Biochemist: The target is a tail assembly chaperone from Pseudomonadota: MDQTAIIKKIRDARSIWIELGDGKKIQIIRPTELQAYQKFYKKNDTGLMVFSLEFDAVKEFITAWDGFTEADILGQEIGSSDKIDYQPAFFDEVLADRIEWVPIIVGGLIAEIEKAQKKKADSVKK

The starting minibinder is: QPPFLRFRPIGVRLDPDGKIRFEFEFEDADDDDDDDDDDDSRESSEAEIEELLDEALRRYRRRR

This is the structural model for those sequences.
Amino acid sequence: MDQTAIIKKIRDARSIWIELGDGKKIQIIRPTELQAYQKFYKKNDTGLMVFSLEFDAVKEFITAWDGFTEADILGQEIGSSDKIDYQPAFFDEVLADRIEWVPIIVGGLIAEIEKAQKKKADSVKK
Amino acid sequence: QPPFLRFRPIGVRLDPDGKIRFEFEFEDADDDDDDDDDDDSRESSEAEIEELLDEALRRYRRRR
Repeated sequence: MDQTAIIKKIRDARSIWIELGDGKKIQIIRPTELQAYQKFYKKNDTGLMVFSLEFDAVKEFITAWDGFTEADILGQEIGSSDKIDYQPAFFDEVLADRIEWVPIIVGGLIAEIEKAQKKKADSVKK
Repeated sequence: QPPFLRFRPIGVRLDPDGKIRFEFEFEDADDDDDDDDDDDSRESSEAEIEELLDEALRRYRRRR
């Protein structure tokens, strides 16, 4: 197995699909522990550590989507039913344009971080 | 050393530039128990996040 395939398997193991509804889903890759500490662990005004997630930061952890067509992006009058592959610019132009998806995306990312912490904690305690 | 964490949503705010920020407290997840209910925690967190976001959006619209 070559190194590119190994890296892909590692990243796939960190990735999950999140259903948005209407046949649409996005793939997120959870941050590594170092990324999470550097980006999201903050001290609040009283000095207490909190997890602080600016929604724009989620952009770098979205790696794919499925179920999106030209019509979904451009409107039925202009766009065809051809599938469009994800690219990072679509985060701001498409995903952020649907406020009802924001809690779904954030909740999914948080859940994956929790699962990784629990898995690590269980292996240490046992 | 990463703590053994559950994340409880405690707030959502809109910065003056319109950026949305979600805040979570670290919850003690000292669970020696079987975790037979963990499938439901994702839905619960999502609903809480949605409610906090709706509240933040209402506050933003009223700011004058």

Structural biologist: Every structure and effect here comes from prediction, with no binding measured.

Biochemist: The first candidate carries F7→Y and E23→F, on the binder's first and second strands. What happens?

Structural biologist: Predicted binding is stronger, and this becomes the working design. Y7 keeps the old ring's contacts with target F51, I110, I113 and E114, and adds hydrogen bonds to target Y41 and Q117. Binder F23 rests against target S52, which the glutamate only grazed. Either edit could be responsible.

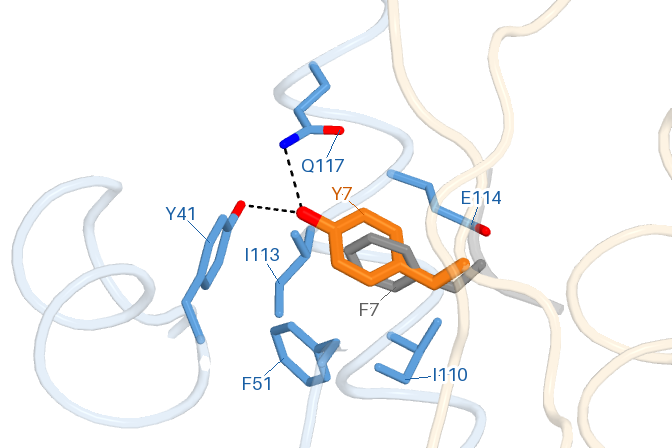
F7→Y beside target Y41, F51, I110 and Q117, with the old side chain gray, the new one orange and target residues blue. Throughout, dashed lines are the polar contacts of just the one model drawn; the text follows the consensus of the predictions, so the two can differ.

Biochemist: What about R21→L with F26→M, both on the second strand?

Structural biologist: Predicted affinity is much lower. Leucine cannot make R21's hydrogen bond to target S52 or its salt bridge to target E54, and the binder shifts position. M26 still touches target Y41, M49, V50 and F51, as F26 did, so the lost polar contacts are the likelier cause.

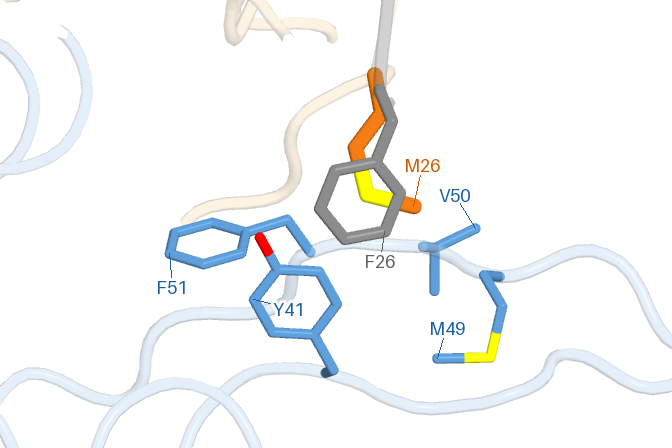
F26→M with target Y41, M49, V50 and F51.

Biochemist: And F24→Y on that strand, plus L57→V in the second helix?

Structural biologist: The modelled interaction gets far weaker, with no reliable placement of the binder. F24 lay against target F51 and I110, where a hydroxyl may be costly to bury. Valine may also fall short of target I99, which L57 touched.

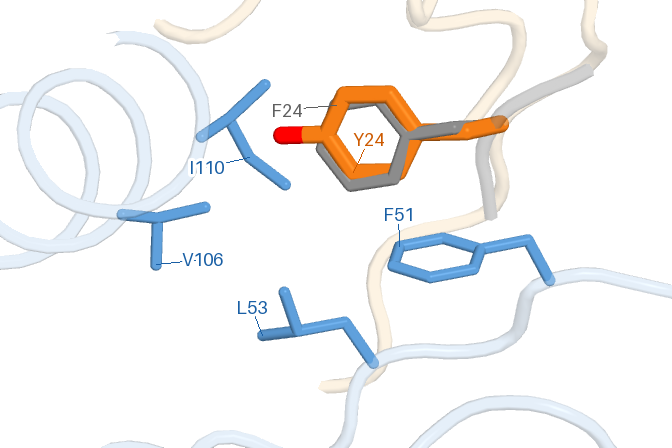
F24→Y with target F51, L53, V106 and I110.

Biochemist: How does F26→W fare alongside E50→Q in the second helix?

Structural biologist: Predicted binding is weaker. Binder Q50 meets target P103 just as the glutamate did, but W26 keeps only target M49 and V50, losing Y41 and F51. The larger ring probably fits this patch less well.

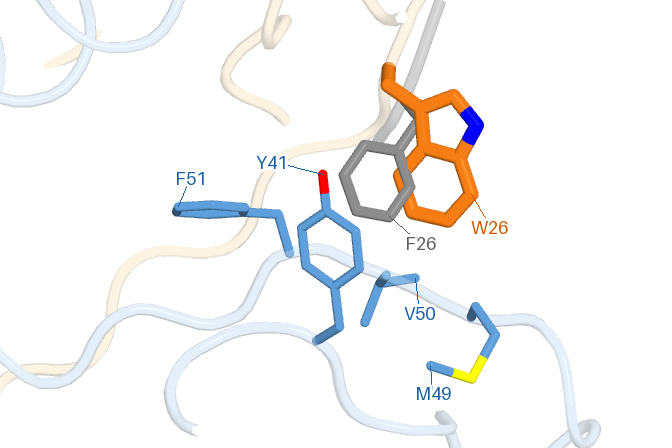
F26→W with target Y41, M49, V50 and F51.

Biochemist: Suppose F26→Y comes with S41→E, also in that helix?

Structural biologist: Predicted affinity falls sharply, and the binder's position becomes uncertain. Its S41 had no steady contact, while F26 occupied a largely nonpolar patch. The added hydroxyl or the new negative charge could be at fault.

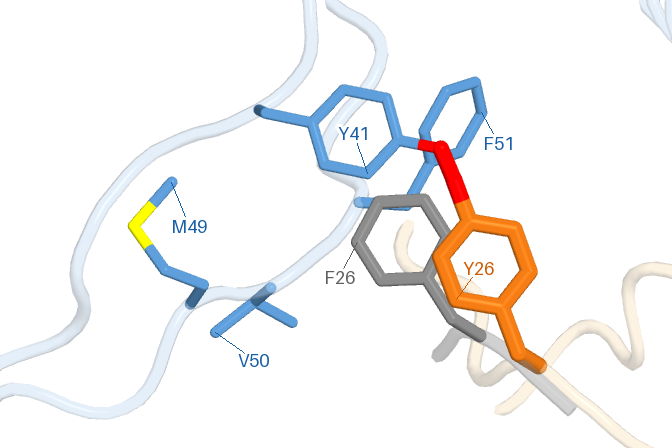
F26→Y with target Y41, M49, V50 and F51.

Biochemist: What do the strand edits R6→K and F24→L do?

Structural biologist: They make predicted binding much weaker, leaving no trustworthy arrangement. R6 only brushed target E114, and lysine keeps its charge. I suspect the leucine, which may not cover target F51 and I110 as the flat ring did.

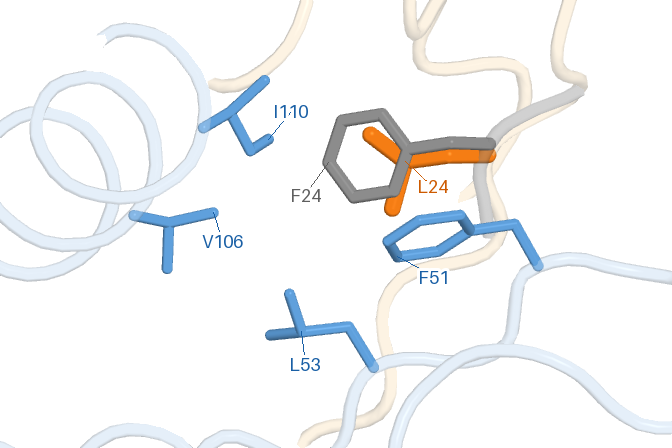
F24→L with target F51, L53, V106 and I110.

Biochemist: Next is F23→I, with E46→V in the second helix.

Structural biologist: Predicted affinity is essentially unchanged, so the working design stays. Binder I23 retains target S52 and adds V50, while binder V46 touches target P103 and I104 as the glutamate did. Neither the ring nor the charge appears essential.

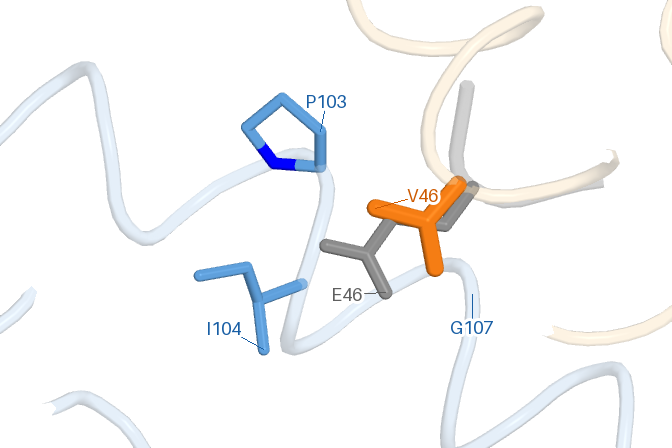
E46→V with target P103, I104 and G107.

Biochemist: What comes of Y7→Q and F26→P?

Structural biologist: A far weaker modelled interaction, without a dependable docking position. Glutamine can form hydrogen bonds but lacks the ring that lay against target F51, I110 and I113. Proline has no backbone NH and may distort the binder's second strand.

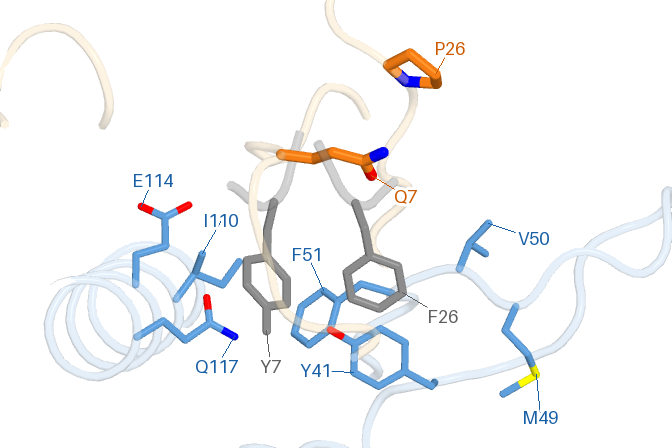
Y7→Q and F26→P with target Y41, M49, V50, F51, I110 and Q117.

Biochemist: And F4→L in the opening loop, with F22→H on the second strand?

Structural biologist: Predicted binding is much weaker, and the complex is left uncertain. F4 hardly reached target Q117, whereas F22 nestled among target F55, V102 and V106. Histidine is plausibly too polar for those neighbours.

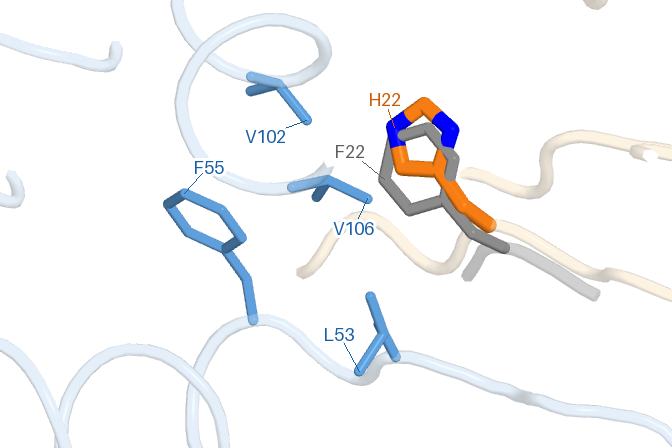
F22→H with target L53, F55, V102 and V106.

Biochemist: How about F26→M, now with S45→L in the second helix?

Structural biologist: Predicted affinity is higher, and both edits enter the working design. The serine had no steady partner, but L45 reaches target G107, I110 and A111, and binder F24 gains target V106. M26 preserves the phenylalanine's partners. The added nonpolar contact probably explains the gain, and methionine's presence here casts further suspicion on R21→L earlier.

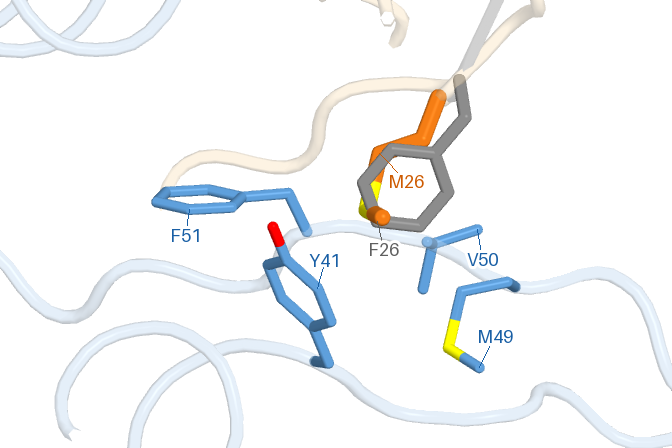
F26→M with target Y41, M49, V50 and F51.

Biochemist: What follows from Y7→S, plus I49→E in the second helix?

Structural biologist: The modelled interaction weakens greatly, and no convincing placement emerges. Serine is probably too short to replace the tyrosine's packing or reach target Y41 and Q117. Glutamate brings a charge to where isoleucine met the nonpolar target residues P103 and V106.

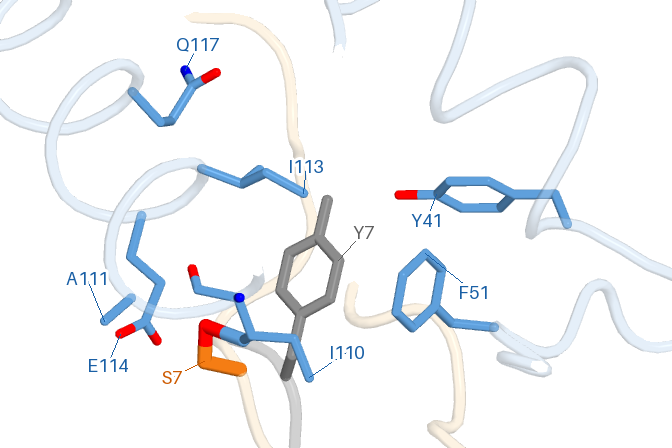
Y7→S with target Y41, F51, I110, I113, E114 and Q117.

Biochemist: Take F22→Y together with R42→Y in that helix.

Structural biologist: Predicted affinity is far lower, with the binding geometry in doubt. Like histidine, tyrosine brings a polar group to F22's hydrophobic site around target V102 and V106. Replacing R42, which lay against target A111, could also contribute.

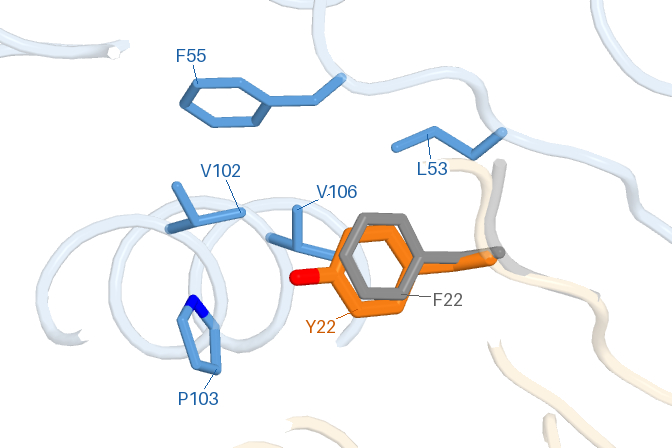
F22→Y with target L53, F55, V102, P103 and V106.

Biochemist: What about F22→W and L45→M?

Structural biologist: Predicted binding is much weaker. W22 keeps its backbone hydrogen bond to target L53 and now packs against that residue, but loses target F55. The binder's own L53 loses target V102, perhaps because of the bulkier ring. Binder M45 retains target I110 but gives up G107 and A111.

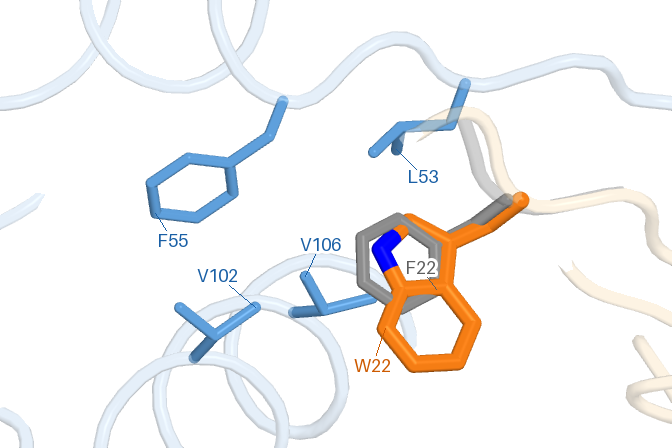
F22→W with target L53, F55, V102 and V106.

Biochemist: And I20→A with F22→D, both on the second strand?

Structural biologist: The modelled interaction is far weaker, and the binder cannot be placed with confidence. These positions paired backbone to backbone with target F55 and L53, respectively. Both replacements favor strands less, and aspartate swaps a hydrophobic ring for a charge, so pairing and packing may both suffer.

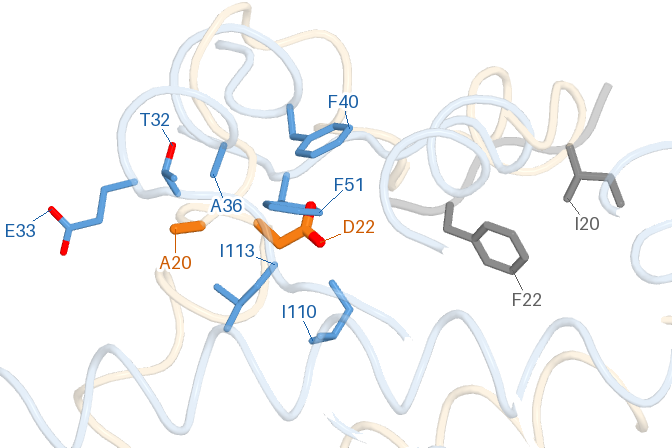
F22→D and I20→A, laid onto the earlier design's pose, with target F40, F51, I110 and I113.

Biochemist: How do D36→E, in a loop, and S41→R turn out?

Structural biologist: The modelled interaction gets stronger, and the working design takes both. Neither old residue had a steady contact. Now binder R41 forms a salt bridge with target E114, while binder E36 and D34 make backbone hydrogen bonds to target K118. These polar links apparently outweigh losing the contacts of binder F24 with target V106 and binder L45 with target G107.

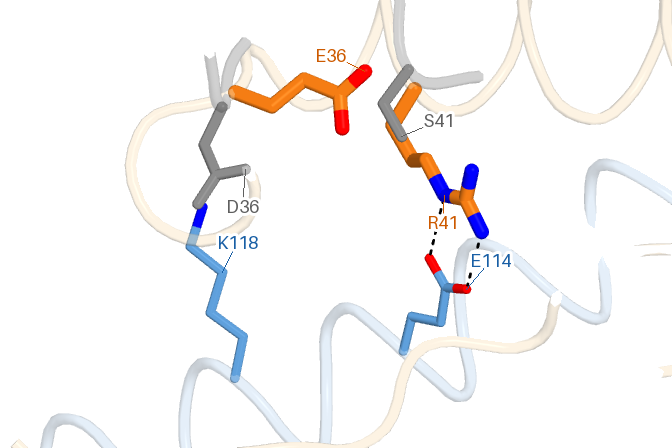
S41→R and D36→E with target E114 and K118.

Biochemist: What is the effect of L45→R and I49→V?

Structural biologist: Predicted affinity is lower, so neither is kept. Binder R45 gains target G107 and a salt bridge to E114, but abandons I110 and A111. Meanwhile binder R6 loses its own bridge to target E114, and Y7 loses target I110. Binder V49 still touches target P103 and V106. The arginine seems to trade useful packing for a charge partner already in use.

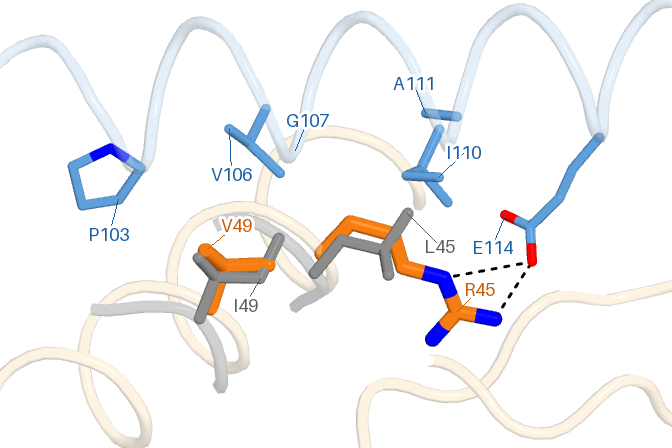
L45→R and I49→V with target P103, V106, G107, I110, A111 and E114.

Biochemist: Which design is best overall?

Structural biologist: The one combining F7→Y, E23→F, F26→M, D36→E, S41→R and S45→L. Its predicted binding is much stronger than the starting design's, and its interface is modelled with confidence: QPPFLRYRPIGVRLDPDGKIRFFFEMEDADDDDDDEDDDDRRESLEAEIEELLDEALRRYRRRR

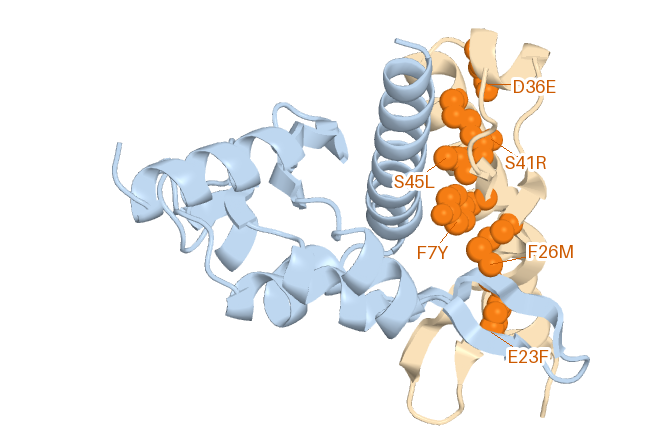
The final complex, with the target pale blue, the binder pale orange and side chains that differ from the start as orange spheres.

Biochemist: So what does this target want from a binder?

Structural biologist: The predictions favor a strand whose positions 20, 22 and 24 pair with the backbone of target F55, L53 and F51. They favor phenylalanine at binder 22 and 24, against target V102, V106, F51 and I110, and methionine or phenylalanine at 26. Tyrosine suits binder 7, combining packing with hydrogen bonds to target Y41 and Q117.

On the binder's second helix, nonpolar L45, I49 and L53 cover the target surface from I99 to A111. Around that core, the predictions favor binder R21 paired with target E54, and binder R6 and R41 with target E114. Binder positions 23 and 46 look more forgiving.

Avoid polar or larger replacements at binder 22 and 24, leucine at 24, tryptophan, tyrosine or proline at 26, loss of the ring at 7 or the arginine at 21, and charges at 45 or 49. Because the edits came in pairs, each of these preferences remains an inference.